The surface covered by this nanobody was mostly helical, with a few loop residues, and it mixed nonpolar side chains with several arginines. It belonged to a methylamine utilisation protein MauE domain-containing protein from Micrococcales. Nothing here was tested at the bench: the structures and all effects on binding came from a model.

The target sequence, possibly just one domain of the protein, was: MSSADAPHVTTPGPAALTSVMFAVTGVTHLARPRTFDAIVPRMLPGPARAWTIGSGLIELALAGAVWNRRTRRGGGLASAVFLVAVFPANVRTVRLVRDRSARARAMAWARLPVQVPLVILALRAATDPR

The starting nanobody, our first baseline, was: QVQLQESGGGLVQAGGSLRLSCAASERIPSDFDMGWFRQAPGREREFLAQIRLSDGSTYYAESVKDRTTISRDNAKNTVYLEMNNLNADDTGIYFCAAWRLPPFGMGGFEEYWGQGTQVTVSS

Co-folded model of the target and the binder:
Amino acid sequence: MSSADAPHVTTPGPAALTSVMFAVTGVTHLARPRTFDAIVPRMLPGPARAWTIGSGLIELALAGAVWNRRTRRGGGLASAVFLVAVFPANVRTVRLVRDRSARARAMAWARLPVQVPLVILALRAATDPR
Amino acid sequence: QVQLQESGGGLVQAGGSLRLSCAASERIPSDFDMGWFRQAPGREREFLAQIRLSDGSTYYAESVKDRTTISRDNAKNTVYLEMNNLNADDTGIYFCAAWRLPPFGMGGFEEYWGQGTQVTVSS
């Protein structure tokens, strides 16, 4: 019997973390789309609002797919692909703050490498037994 | 929506001082920054100063750091810019802005701009 059976503070696994992240961000896209419209890359066809709403709905679907153990493998893999696909929005954020303080620019630049652990987390979520 | 209104612009003598105010139409959440920019004719908009609303920390552009002060009045939703020892190069339109870079995944970027106030420095 491992110490993991003892009552203790919740230790969420990769699937739970990934699912909660997408649930929160997906809801935020739908509740406050204006903040996301600004970071939609200009080269994409159609109105920015459509991309914001569409990506929010995709994030909610990914949250459900990762939460459900039956779909978790596909959900985690799809989440990793989605995270790579939205990277250009983070690049646009860097451009939007280029004329702000050094702190704001640093925070925006710091978001770019955060991409790597999030993709890794999504891939780990795909095989999370919990 | 938040609306920002600048005041205090106008004609100023070289060597004089400038004091601008930026009033917000409603309380701005503490996770925003507020700041000042200016745009001289034929030039790109230039950052001058900012203040973080959560802790009052300030940041200044190096070009004006030695003669510029940004401050706020928590009770009035108002931010001030004071700039001393003005010269002709300080002529331009001065803009107030408020912006927030939310935590990763919680939003992209949120900003509000004032309409700008003209400052003209005569020699």

Residues were numbered sequentially along each chain, without an antibody numbering scheme.

We began in the binder's CDR3, with L to F at position 101 and E to M at position 111. The design was predicted to bind much more weakly. The leucine had rested against the target's M107, A108 and R111, and the glutamate had formed a salt bridge with target R100. The variant could not be placed reliably, so added bulk and lost charge were both suspects.

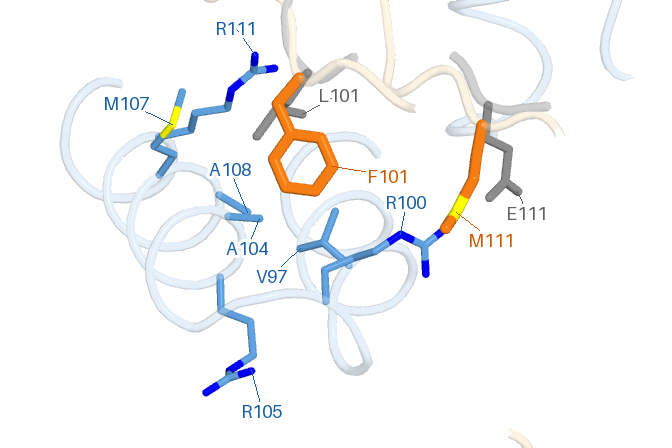
L to F at position 101 and E to M at position 111, laid onto the baseline pose near target R100, M107, A108 and R111, with old side chains gray, new ones orange and target residues blue. Here and below, any dashes link polar atoms that lie close in one sampled model; the text follows the consensus of the predictions, so the two can differ.

Next came W to F at position 99 of CDR3, which was predicted to destabilize the complex. The tryptophan had lain against target R100, and with phenylalanine the docking became uncertain. Perhaps the larger ring system offered the arginine a better face to lean on.

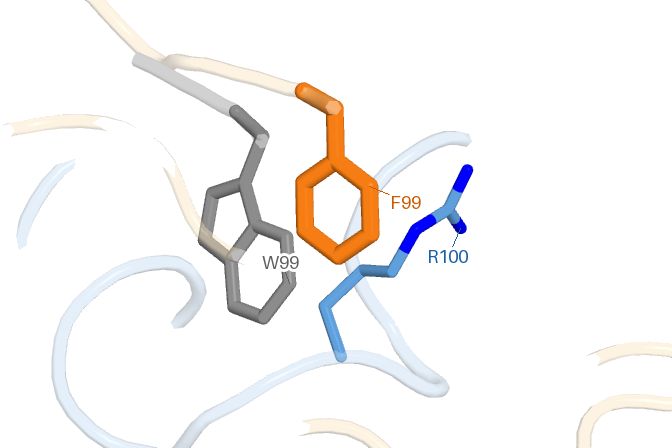
W to F at position 99, beside target R100.

The third design combined Y to R at position 59 in CDR2 with F to L at position 104 and E to V at position 110 in CDR3. Much weaker binding was predicted. The tyrosine had met target S101, the phenylalanine R111, V114 and L118, and the glutamate T35. No dependable pose emerged, and the cost could not be divided among the changes.

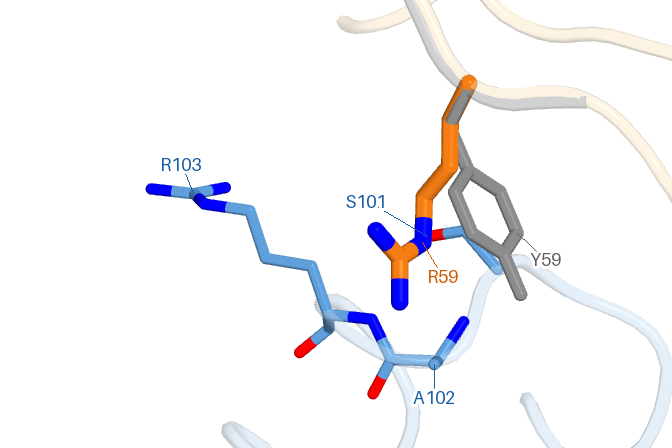
Y to R at position 59, laid onto the baseline pose near target S101, A102 and R103.

With R to E at position 52 in CDR2, the nanobody was predicted to bind more tightly. The arginine had sat close to target R103, positive against positive, whereas the glutamate formed a salt bridge with it. Turning repulsion into attraction probably explained the gain, even though binder E110 lost its packing against target T35. This became the baseline.

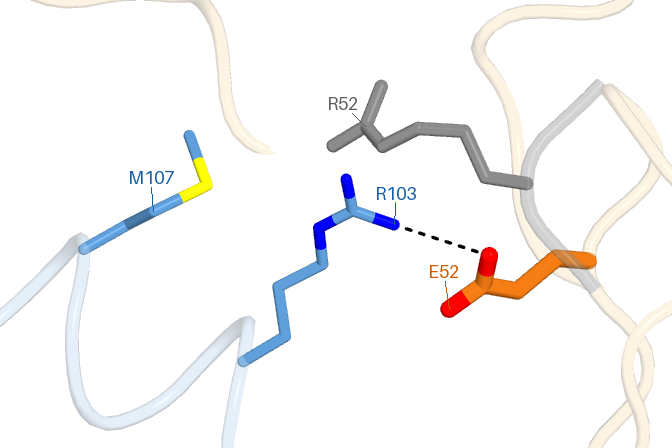
R to E at position 52, with target R103 and M107.

Two CDR3 changes followed, F to L at position 109 and Y to F at position 112, and together they were predicted to destabilize the complex. Residue 109 kept its backbone hydrogen bond to target T35 and its packing with L96 and V97, and residue 112 stayed against target R34. Binder M106 even gained contacts. The contacts did not account for the loss, and we kept the baseline.

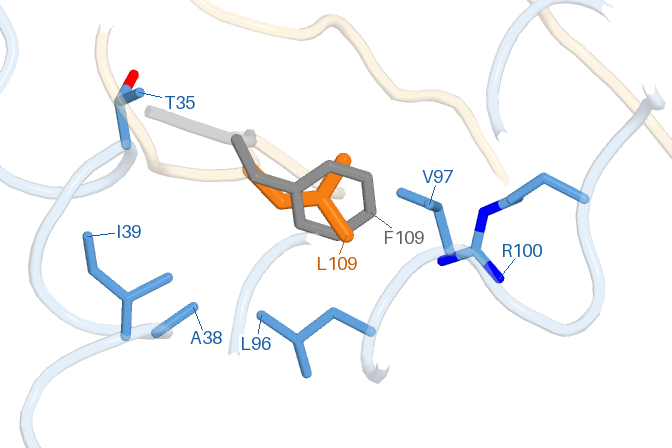
F to L at position 109, among target T35, L96, V97 and R100.

Then came P to D at position 29 in CDR1, with P to A at position 103 and G to P at position 107 in CDR3. This design was predicted to bind more tightly. Neither D29 nor A103 held a steady contact. The glycine had grazed target T35, F36 and R111, and the proline extended that light touch to I39 and N90, while the backbone of binder G105 gained a hydrogen bond to target R111. Moving a proline along the loop may have favored a better-fitting shape, though no change was isolated. All three entered the baseline.

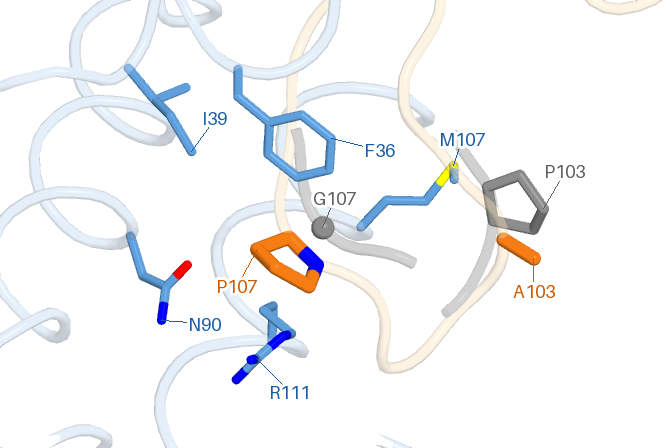
G to P at position 107 and P to A at position 103, near target F36, I39, N90 and R111.

Changing G to S at position 105 and E to N at position 110 was predicted to destabilize the complex greatly. The glycine had supplied that new bond to target R111, while the glutamate only brushed R34 and T35. The variant had no trustworthy placement, so we could not see whether the bond survived.

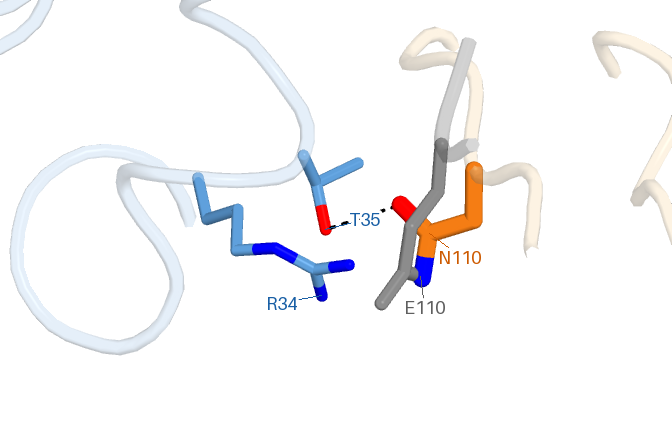
E to N at position 110, beside target R34 and T35.

The next design carried W to R at position 99, E to W at position 110 and Y to E at position 112. It was predicted to bind far more weakly. Gone were the aromatic rings against target R100 and R34, and a bulky one replaced the glutamate near T35. An arginine at 99 might have been repelled by target R100, but the pose was too uncertain to say.

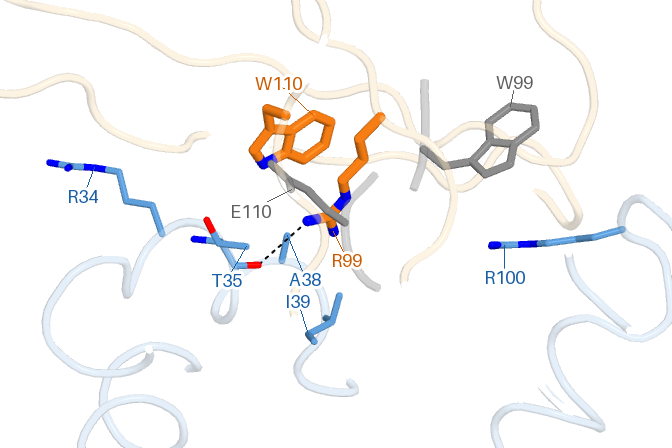
W to R at position 99 and E to W at position 110, near target R34, T35 and R100.

For P to R at position 107, G to H at position 108 and F to D at position 109, the prediction was a much less stable complex. The proline and glycine had skimmed target T35, F36 and I39, and the phenylalanine had covered L96 and V97. The model could not settle the variant in place. Polar and charged groups were plausibly a poor match for this largely nonpolar patch.

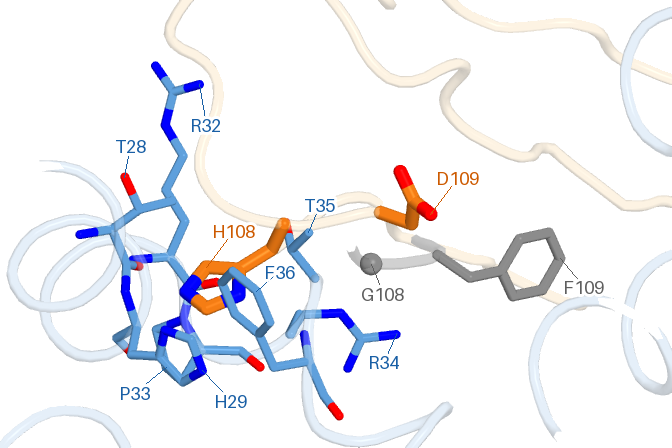
F to D at position 109 and G to H at position 108, laid onto the baseline pose near target R32, R34, T35 and F36.

We then had L to S at position 101, P to N at position 102 and Y to S at position 112, a set predicted to bind much more weakly. The leucine had nestled among target V97, A104, M107 and A108, the proline had lightly met T35 and M107, and the tyrosine had lain on R34. No clear binding mode remained, perhaps because small polar side chains could not replace that packing.

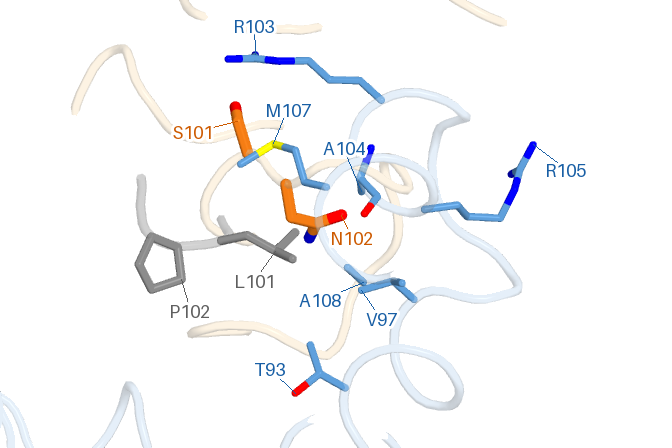
L to S at position 101 and P to N at position 102, laid onto the baseline pose near target V97, A104, M107 and A108.

Together, M to F at position 106 and P to L at position 107 were predicted to destabilize the complex. The methionine had touched target T25; the phenylalanine instead reached M21, L83 and L118, with a backbone hydrogen bond to N90. The leucine pressed against target F36, I39 and V86, more firmly than the proline had sat. But binder L101 lost target V97, and binder F104 lost A110 and V114. The larger side chains may have won their contacts by displacing their neighbors.

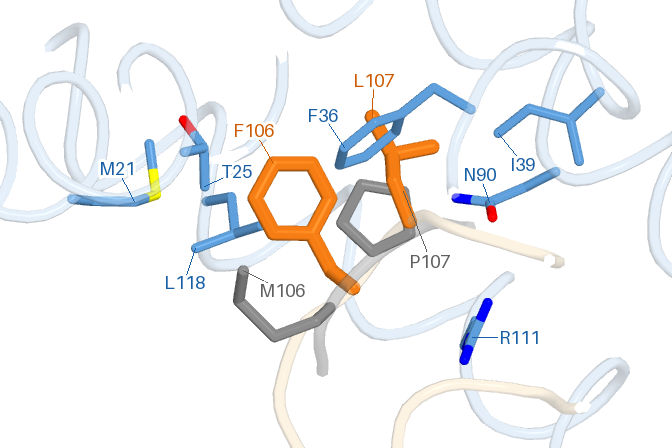
M to F at position 106 and P to L at position 107, among target M21, F36, I39, N90 and L118.

Another design brought G to S at position 105, G to R at position 108 and F to R at position 109. Binding was predicted to be far weaker. The old residues had bonded to target R111, grazed F36 and I39, and covered L96 and V97, respectively. The new ones could not be positioned with confidence, and extra positive charge probably suited this arginine-rich site badly.

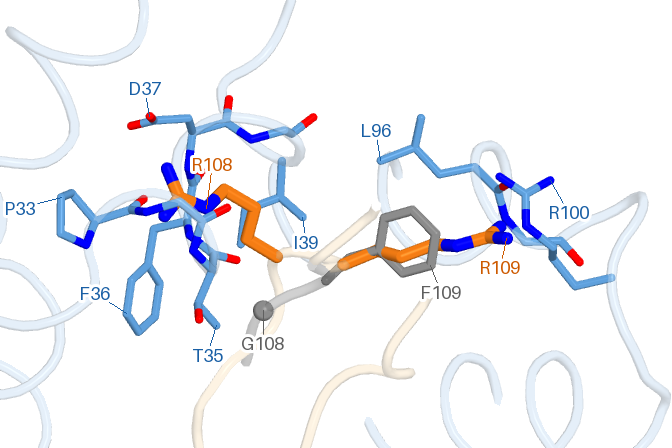
F to R at position 109 and G to R at position 108, laid onto the baseline pose near target T35, F36, L96, V97 and R100.

The combination of R to P at position 100, L to F at position 101 and E to I at position 110 was predicted to destabilize the complex severely. It removed a positive charge near target R32, but also replaced the leucine against V97 and M107 and the glutamate by R34 and T35. With no reliable structure, any benefit from easing the repulsion stayed hidden.

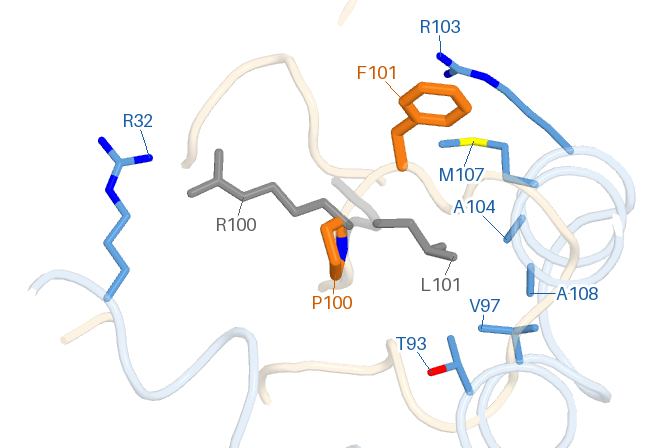
L to F at position 101 and R to P at position 100, laid onto the baseline pose near target R32, V97, A104 and M107.

On its own, D to E at position 33 in CDR1 was predicted to leave binding about the same. The aspartate had hardly reached target S101, while the longer glutamate hydrogen-bonded to it and formed a salt bridge with R103. Meanwhile binder L101 lost target V97 and binder F104 lost A110, which may have offset the gain. The baseline stood.

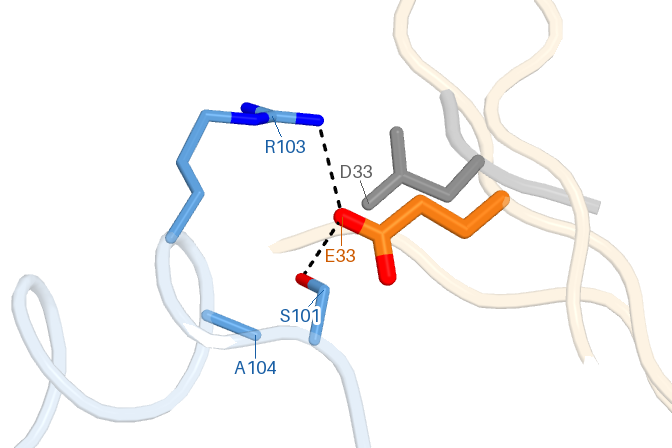
D to E at position 33, with target S101, R103 and A104.

Pairing S to A at position 54 in CDR2 with G to P at position 105 was predicted to stabilize the complex. Residue 54 made no lasting contact in either form. The proline kept the glycine's backbone hydrogen bond to target R111 and added packing against V114, while binder P102 settled onto target T35 and binder F104 onto R111. A stiffer loop with more nonpolar contact was a plausible reason, though the alanine's share was unknown. Both changes joined the baseline.

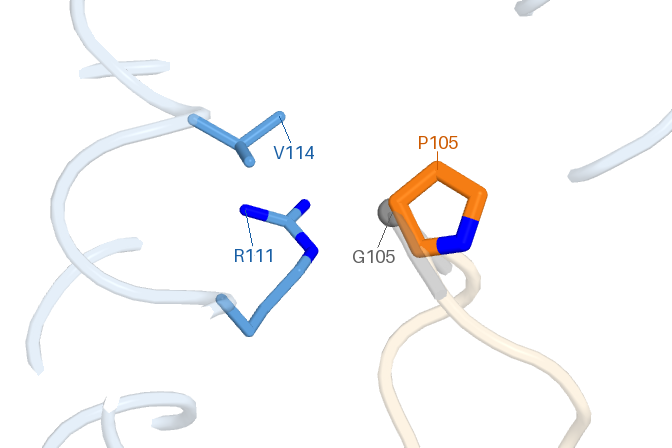
G to P at position 105, beside target R111 and V114.

With F to Y at position 109, predicted binding was essentially unchanged. The tyrosine preserved the contacts with target T35, L96 and V97, touched A38 and hydrogen-bonded to R100, while binder F104 slipped off target R111. The hydroxyl was accommodated without clear benefit, and we kept phenylalanine.

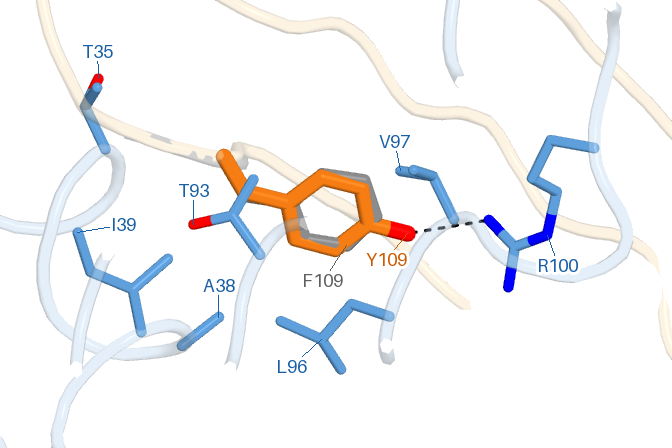
F to Y at position 109, among target T35, A38, L96, V97 and R100.

A design with R to F at position 100, P to G at position 105 and F to Y at position 109 was predicted to bind much more weakly. Binder F100 lay against target T35, ending the repulsion with R32, and Y109 again bonded to target R100. But G105 only brushed target R111 and V114, binder Q50 lost S101, and binder P102 lost T35. New salt bridges, from binder D29 to target R32 and binder R45 to target D99, did not rescue it. Since the tyrosine alone had been neutral, suspicion fell on the other two changes.

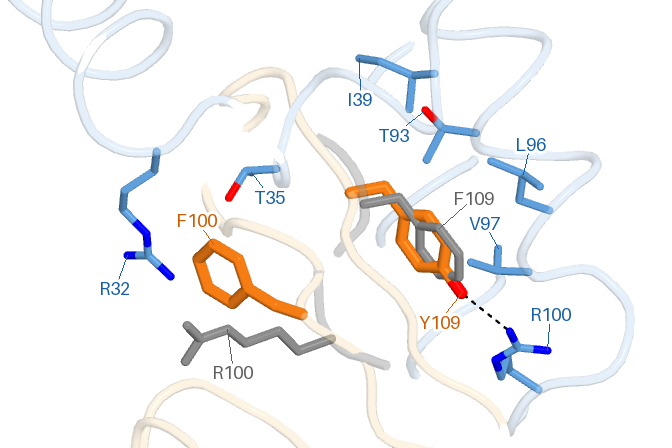
F to Y at position 109 and R to F at position 100, near target R32, T35, L96, V97 and R100.

The best design overall was therefore the baseline carrying D29, E52, A54, A103, P105 and P107. It was predicted to bind much more tightly than the starting nanobody, with moderate confidence in its modelled interface.

Its sequence was: QVQLQESGGGLVQAGGSLRLSCAASERIDSDFDMGWFRQAPGREREFLAQIELADGSTYYAESVKDRTTISRDNAKNTVYLEMNNLNADDTGIYFCAAWRLPAFPMPGFEEYWGQGTQVTVSS

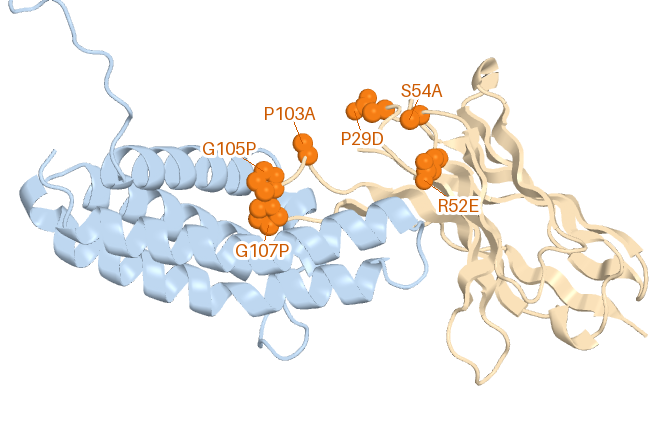
The whole final complex, with the target pale blue, the binder pale orange and the side chains that differ from the start as orange spheres.

So what did this target want? The predictions favored an interface carried mainly by a nonpolar CDR3: leucine at 101 against target V97, A104 and M107, phenylalanine at 104 against A110, R111 and V114, and phenylalanine or tyrosine at 109 over L96 and V97. Backbone hydrogen bonds ran from binder 109 to target T35 and from binder 105 to target R111. Prolines at 105 and 107 were favored too, although each arrived with other changes.

Around that core, the predictions favored tryptophan over phenylalanine at 99 against target R100, and they retained tyrosine at 112 against target R34. Binder Q50 and Y59 covered target S101. At 52, glutamate was preferred to arginine, probably in part by removing the repulsion with target R103, since in the final model it bonded to S101 and no longer showed the salt bridge.

The things to avoid, on evidence mostly from combined changes, were charged or small polar side chains in place of the loop's packing residues, added positive charge near the target's arginines, and extra bulk at 106 and 107. A new contact was not enough to improve predicted binding when the existing packing loosened with it.